The target was an isochorismatase family protein from Bacillales.

Target sequence: MNIALLIVDMQMDFLQDRPVATASAYINHTAQILRSGGHQVIHIQDVEEAGTISPERLEFIPEIQVEKDDLVVKKTFSNAFWRTDLEQILLDRQIGLVVIAGFDAGNCVLFTYNGAIERGFKAAILQNGILSAKEDLIALTYRDRHVISYPVIEFMVQS

Starting binder sequence: MEIQKRPNFGGTVTIITLPDDDDDDDDDDLYVFLEVDDDLLRVFIYDKDDDIPMLTFEVDDFDEDDLEEIEEIIESKGFDFEDVEEVILEVIQ

This is the structural model for those sequences.
């Protein structure tokens, strides 16, 4: 089964002054497992404020490792599928499972998770790979959504 | 039943392979992941016929030293998904 990791909105404008080290470590580790297994890593970049804020603030935080073969999908809505090529990219790669990480658990992460499900993809939130401006939304996400951890992903891609 | 152990960021991962008692095809095993992260235990259940493993439950203030007892009980009993939760709750209390 082909897996895609969507790394949502891990950008300077949202995260410059927030603790990001733990989530970034889990995201980077999971991404490397997937790259090594021939799976897809996709960075979602929110560009709604392009032209309004400095370009540096749209850049990904330095804690997130972007590799040569990763894809970048630019979005202007909370749902990363809406008015983007993301659905077609996933279909072209025969993706069966979409794993979602990043910021914000109660907004773009949630809407992208639901966007994947509504389009017929299997979707799961990456354990320890989400952030929020409201800490309690992380726990609620784990309670209410499908969740997967990197040890399970590693087992799946090695079998 | 097989037990594998792997390192994790905050502790260990124990992977328990349980025989599938579906009599259609006996190649489909059930996998229980006991994931320790500092003092938190997370339990995932994976059936390869299901595409998505699921977080089943969490235990706060988990003592990693209890893992060996949990594993021994599971090994001696052989059981389904519901029995895993019961075993864990019995050991930690």
């Amino acid at each position: 089964m082909n897996i895609a990791l969507l790394i949502v909105d891990m950008q300077m404008d949202f995260l410059q002054d927030r603790p990001v080290a733990t989530a970034s470590a889990y995201i980077n580790h999971t991404a490397q497992i997937l790259r090594s297994g021939g799976h897809q890593v996709i960075h979602i970049q929110d560009v709604e404020e392009a032209g309004t804020i400095s370009p540096e603030r749209l850049e990904f935080i330095p804690e997130i490792q972007v590799e040569k073969d990763d894809l970048v999908v630019k979005k202007t809505f909370s749902n990363a599928f809406w008015r983007t090529d993301l659905e077609q990219i996933l279909l072209d790669r025969q993706i069966g499972l979409v794993v979602i990480a990043g910021f914000d658990a109660g907004n773009c992460v949630l809407f992208t998770y639901n966007g994947a499900i509504e389009r017929g993809f299997k979707a799961a939130i990456l354990q320890n790979g989400i952030l929020s401006a409201k800490e309690d939304l992380i726990a609620l996400t784990y309670r209410d959504r499908h969740v997967i951890s990197y040890p399970v992903i590693e087992f799946m891609v090695q079998s | 039943m097989e037990i594998q152990k792997r390192p994790n960021f905050g502790g260990t991962v124990t992977i328990i392979t349980l025989p599938d008692d579906d009599d259609d095809d006996d190649d489909d095993d059930l996998y229980v992941f006991l994931e320790v992260d500092d003092d938190l235990l997370r339990v995932f259940i994976y059936d390869k016929d299901d595409d998505i493993p699921m977080l089943t439950f969490e235990v706060d203030d988990f003592d990693e030293d209890d893992l060996e007892e949990i594993e021994e009980i599971i090994e001696s009993k052989g059981f389904d998904f519901e029995d895993v939760e019961e075993v864990i709750l019995e050991v930690i209390q």

Every structure and effect reported here was a computed prediction, not a measurement.

## Trial 1: position 46

Replacing Y with F at position 46, in the binder's fourth strand, was expected to hurt. Both rings rested against the target's helical residues F155 and M156, so the local contacts did not explain the result. Farther away, binder R6 and the backbone of F9 lost hydrogen bonds to the target. The starting design remained the incumbent.

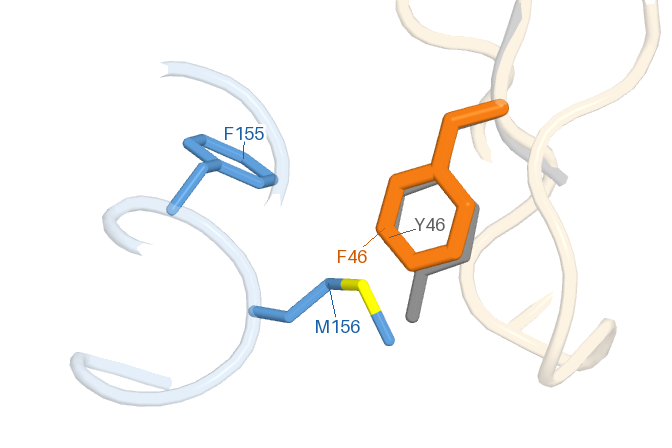
Y to F at position 46 beside target F155 and M156, with the old side chain gray, the new one orange and target residues blue. The close-ups each come from a single predicted structure, whose polar contacts are dashed; the text counts only contacts that most of the models share.

## Trial 2: positions 52 and 58

I to V at position 52 and E to D at position 58 were together expected to hurt, and were dropped. In its loop, the shorter V52 kept target K122 but exchanged L97 for H146. D58, in the fifth strand, lost a marginal contact with target Q127, and binder D37 lost hydrogen bonds to target Y26 and N128. Either shortening could have been responsible.

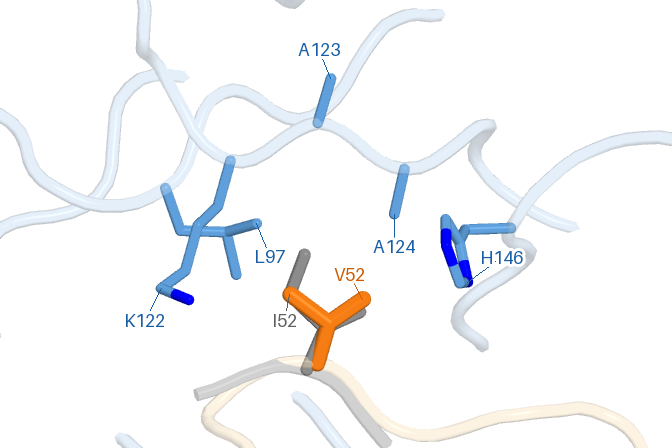
I to V at position 52, with target L97, K122 and H146.

## Trial 3: position 35

E to A at position 35, in the third strand, was expected to hurt, so E stayed. The glutamate had hydrogen-bonded to target S149 and lain against P151. Alanine, short and without a polar group, did neither, which probably accounted for the setback.

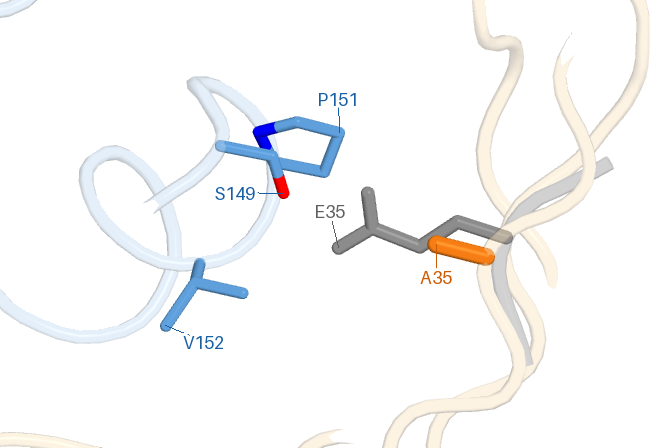
E to A at position 35, with target S149, P151 and V152.

## Trial 4: positions 9 and 54

The pairing of F to M at position 9 with M to F at position 54 was expected to help, and it became the incumbent. M9, in a loop, preserved the contacts with target A25, Y26, H29 and Y150. In the fifth strand, M54 had only grazed target H146 and V147, whereas F54 settled against A124 and H146. Hydrogen bonds formed and broke elsewhere, including a new one from the binder's G10 backbone to target Y26. The broad ring at 54 was a plausible source of the gain, though neither replacement was tested alone.

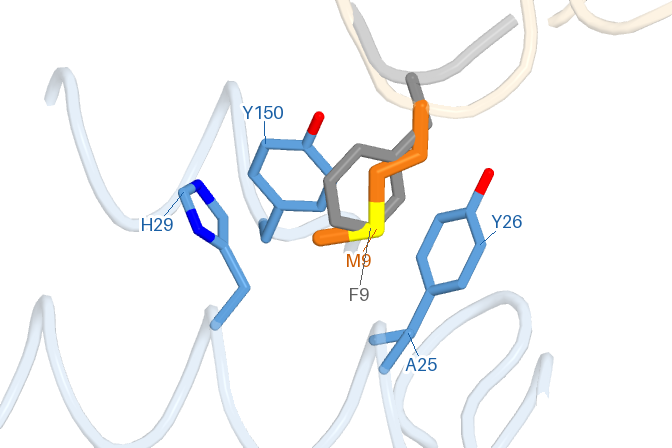
F to M at position 9, with target A25, Y26, H29 and Y150.

## Trial 5: positions 15 and 55

I to V at position 15, combined with L to F at position 55, was expected to hurt greatly. V15, in the second strand, scarcely reached target F155, which isoleucine had contacted well. L55, in the fifth strand, had lain against target V147 and shared a backbone hydrogen bond with it, and F55 lost both interactions. Too little bulk at one site, too much at the other, or both may have spoiled the fit. Neither replacement was kept.

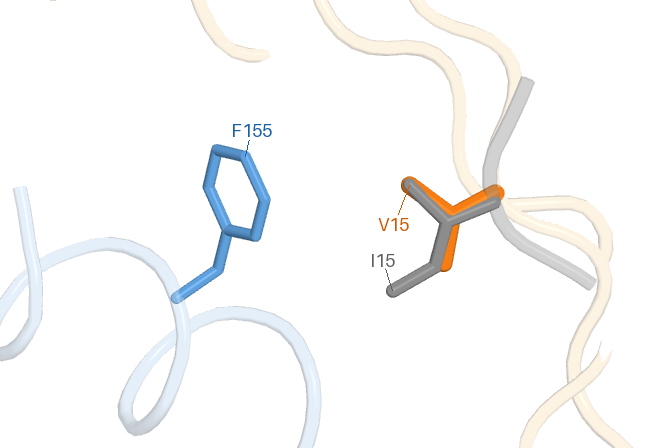
I to V at position 15, beside target F155.

## Trial 6: positions 10 and 33

The incumbent also survived G to T at position 10 with F to W at position 33, a pair expected to hurt. The loop lost its backbone hydrogen bond from position 10 to target Y26. In the third strand, W33 retained target V152 but lost F155, and the binder shifted. Threonine may have restricted the loop, or the larger ring may have fitted poorly.

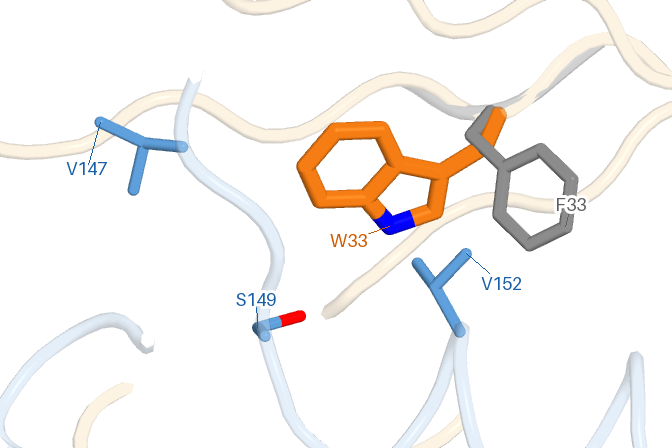
F to W at position 33, with target V147, S149 and V152 and the old binder overlaid on the new pose.

## Trial 7: positions 13 and 35

V to F at position 13 and E to I at position 35 were jointly expected to hurt, and were discarded. Position 13, in the second strand, met target P151 with either side chain. I35 also touched P151 but could not make glutamate's hydrogen bonds to target Q127 and S149. Binder D51 lost its salt bridge to target K122 as well. As with alanine, the missing polar group at 35 was a likely cost, although F13 may have contributed.

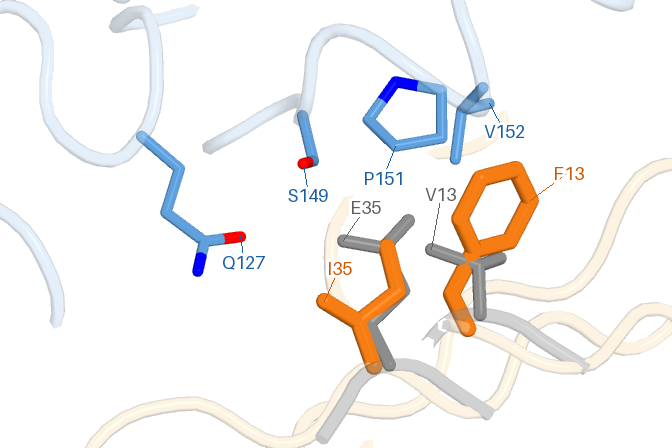
E to I at position 35 and V to F at position 13, with target Q127, S149, P151 and V152.

## Trial 8: position 7

Little change was expected from P to E at position 7, in the first strand. Neither residue made lasting contact with the target, so the added charge apparently had no partner. The incumbent kept its proline.

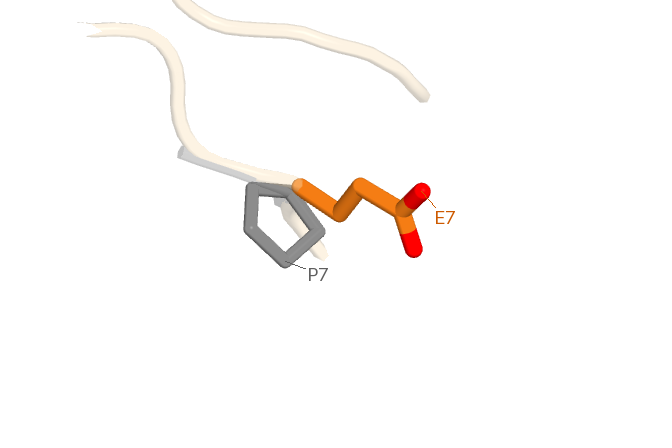
P to E at position 7, with no target residue near enough to be drawn.

## Trial 9: position 42

R to F at position 42, in the fourth strand, was expected to help and gave a new incumbent. Arginine had engaged only target Q127. Phenylalanine gave up the hydrogen bond to that residue but lay against it and also reached Y142 and V147, suggesting that this patch rewarded nonpolar surface. The binder shifted: its N8 gained target Y26 and P151, while M9 left A25 and H29 and lost its backbone bond to Y150.

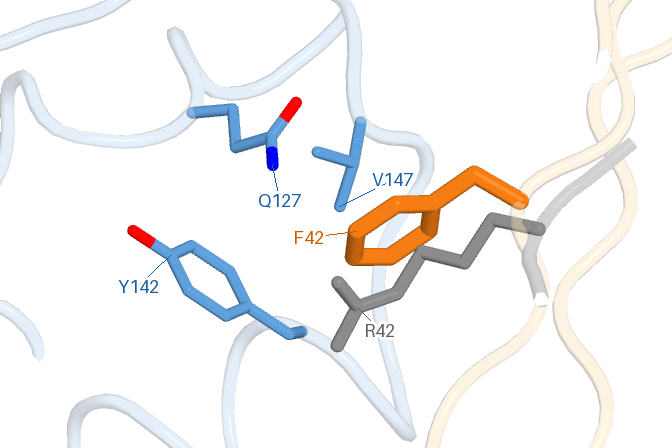
R to F at position 42, with target Q127, Y142 and V147 and the old binder overlaid on the new pose.

## Trial 10: positions 46 and 52

Y to I at position 46 with I to Y at position 52 was expected to make little difference, and the incumbent stood. I46 touched target M156, and Y52 touched target M1 and K122, just as their predecessors had. Both sites seemed tolerant of a change in shape, unless opposing effects cancelled.

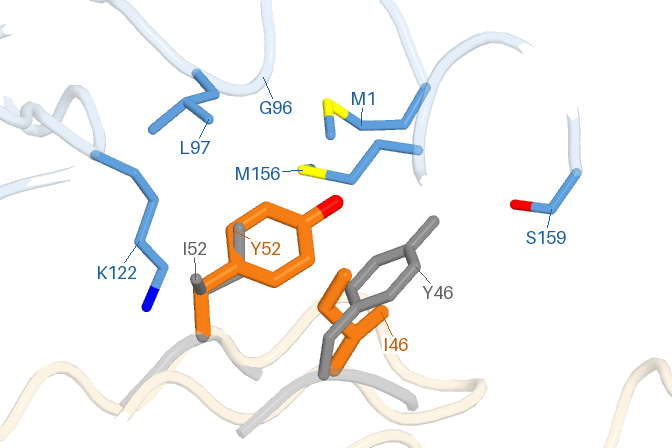
I to Y at position 52 and Y to I at position 46, with target M1, K122, M156 and S159.

## Trial 11: positions 42 and 54

F to R at position 42 and F to M at position 54 restored two starting residues, and were expected to hurt severely. R42 retained only target Q127. F54 had by then spanned target A124, H146, V147 and I148, of which M54 retained only H146. The binder also moved. The loss agreed with the benefit of F42 alone and was consistent with a role for F54. Both rings stayed.

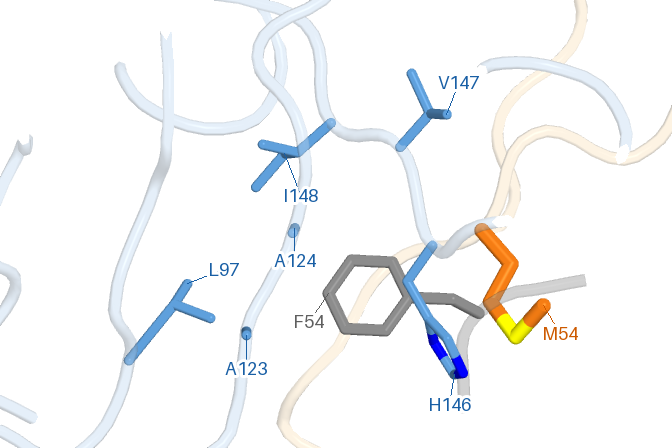
F to M at position 54, with target A124, H146, V147 and I148.

## Trial 12: position 13

On its own, V to S at position 13 was expected to hurt greatly, and valine was retained. Serine still touched target P151, but binder N8 lost its hold on target Y26 and E35 lost its hydrogen bond to Q127. Valine's branched, nonpolar side chain probably suited both the strand and the proline ring better than a small polar one did.

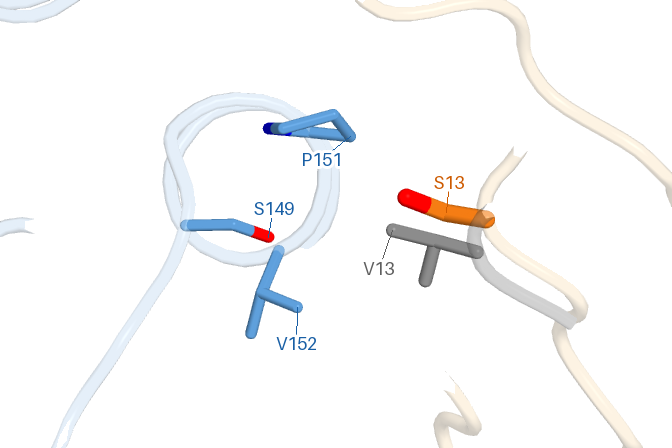
V to S at position 13, with target S149, P151 and V152.

## Trial 13: positions 46 and 52

Y to W at position 46 together with I to D at position 52 was expected to help, and both entered the incumbent. In this pose tyrosine had touched only target M156, while the larger tryptophan covered F155, M156 and S159. D52 gave up isoleucine's contacts with target M1 and K122. The wider coverage by W46 was the more evident explanation, but the pair was never separated.

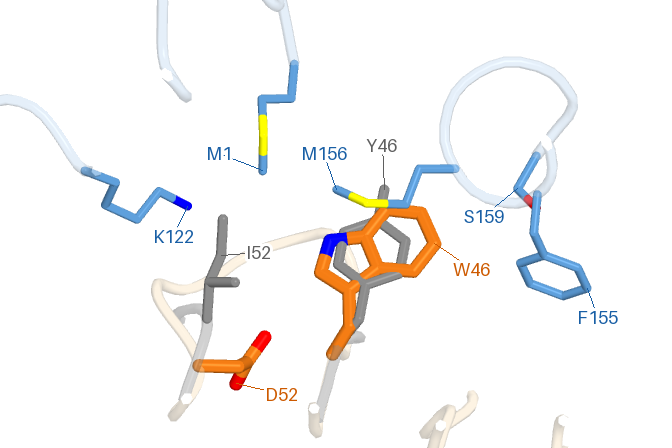
Y to W at position 46 and I to D at position 52, with target M1, K122, F155, M156 and S159.

## Trial 14: positions 8 and 31

N to Q at position 8 and Y to N at position 31 were expected to hurt as a pair, leaving the incumbent in place. In the first strand, the longer Q8 hydrogen-bonded to target Q127 instead of Y26 and lay against Y150 and P151. N31, in the third strand, still touched target F155 but offered no aromatic ring. Either the departure from Y26 or the smaller surface against F155 could have mattered.

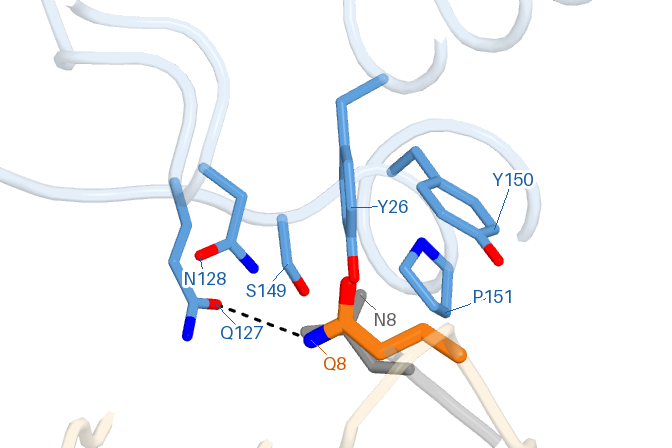
N to Q at position 8, with target Y26, Q127, Y150 and P151.

## Trial 15: positions 6 and 35

R to K at position 6 with E to N at position 35 was expected neither to help nor to hurt, and was not adopted. Both residues at 6, in the first strand, only brushed the target. N35 lost the hydrogen bond to target Q127 but stayed in light contact with it and S149. That bond therefore seemed dispensable in this pose, at least with a polar residue at 35.

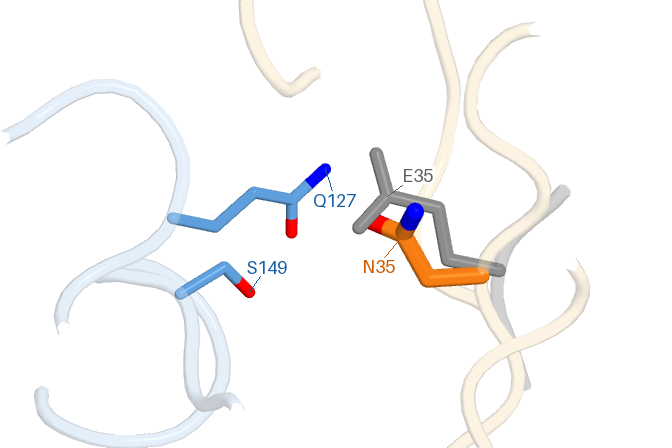
E to N at position 35, with target Q127 and S149.

## Trial 16: position 6

No appreciable effect was expected from R to A at position 6. Arginine had merely skimmed target P151 and F155, and alanine still skimmed P151. The long, charged side chain apparently contributed little, and the incumbent was unchanged.

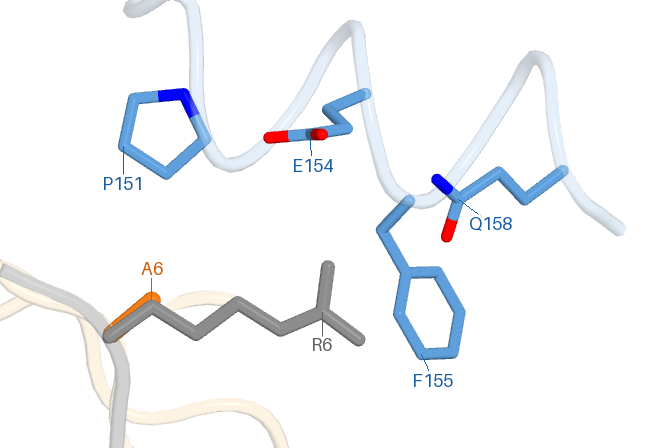
R to A at position 6, with target P151, E154, F155 and Q158.

## Trial 17: positions 17 and 54

T to F at position 17, alongside F to Q at position 54, was expected to hurt badly and was rejected. F17, in the second strand, lost threonine's faint contact with target F155. The polar Q54 left target A124, V147 and I148 and only grazed H146, and the binder shifted. As in trial 11, a large loss accompanied removal of the ring at 54, though again with a second replacement present.

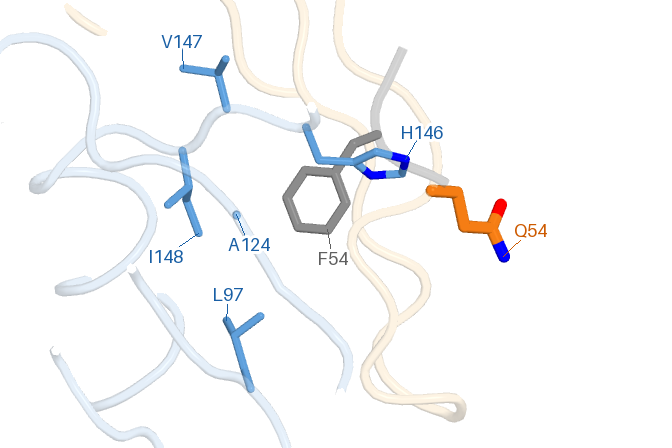
F to Q at position 54, with target A124, H146, V147 and I148.

## The final design

The best design was the incumbent from trial 13, carrying M9, F42, W46, D52 and F54. It was predicted to be far better than the start, and its interface was modelled with confidence.

Final binder sequence: MEIQKRPNMGGTVTIITLPDDDDDDDDDDLYVFLEVDDDLLFVFIWDKDDDDPFLTFEVDDFDEDDLEEIEEIIESKGFDFEDVEEVILEVIQ

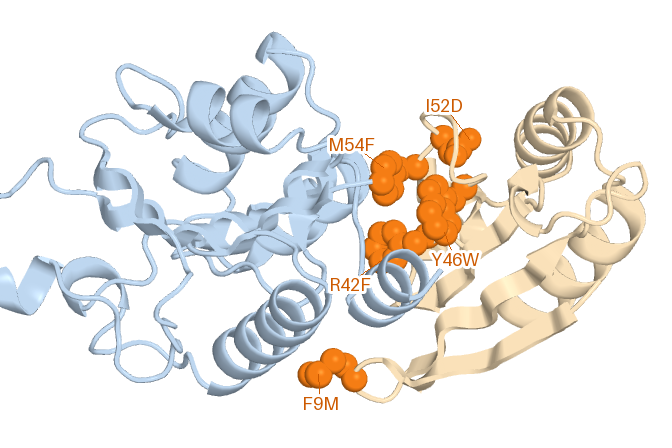
The final complex, with the target pale blue, the binder pale orange and side chains that differ from the start as orange spheres.

The predictions favored a sheet presenting large nonpolar side chains to the target's 142–159 region. Binder F42, against target Q127, Y142 and V147, had the most direct support. F54 over target A124 and H146–I148, and W46 over F155, M156 and S159, were supported by paired replacements. Binder V13 covered target P151, while I15, Y31, F33 and F44 shared the helical surface of V152, F155 and M156.

Polar contacts completed the modelled interface. Binder N8 hydrogen-bonded to target Y26, and E35 and D37 to Q127. Salt bridges joined binder D39 and E58 to target R143, and D51 to K122. Position 35 appeared to prefer a polar side chain, whereas 6 and 7 tolerated the replacements tried.

The predictions argued against serine at 13, arginine at 42, alanine at 35 and phenylalanine at 46 and, less directly, against removing the ring at 54. Added bulk was not favored everywhere, since designs with F13, W33 or F55 fared worse. It was favored where the new side chain reached more of the target's nonpolar surface.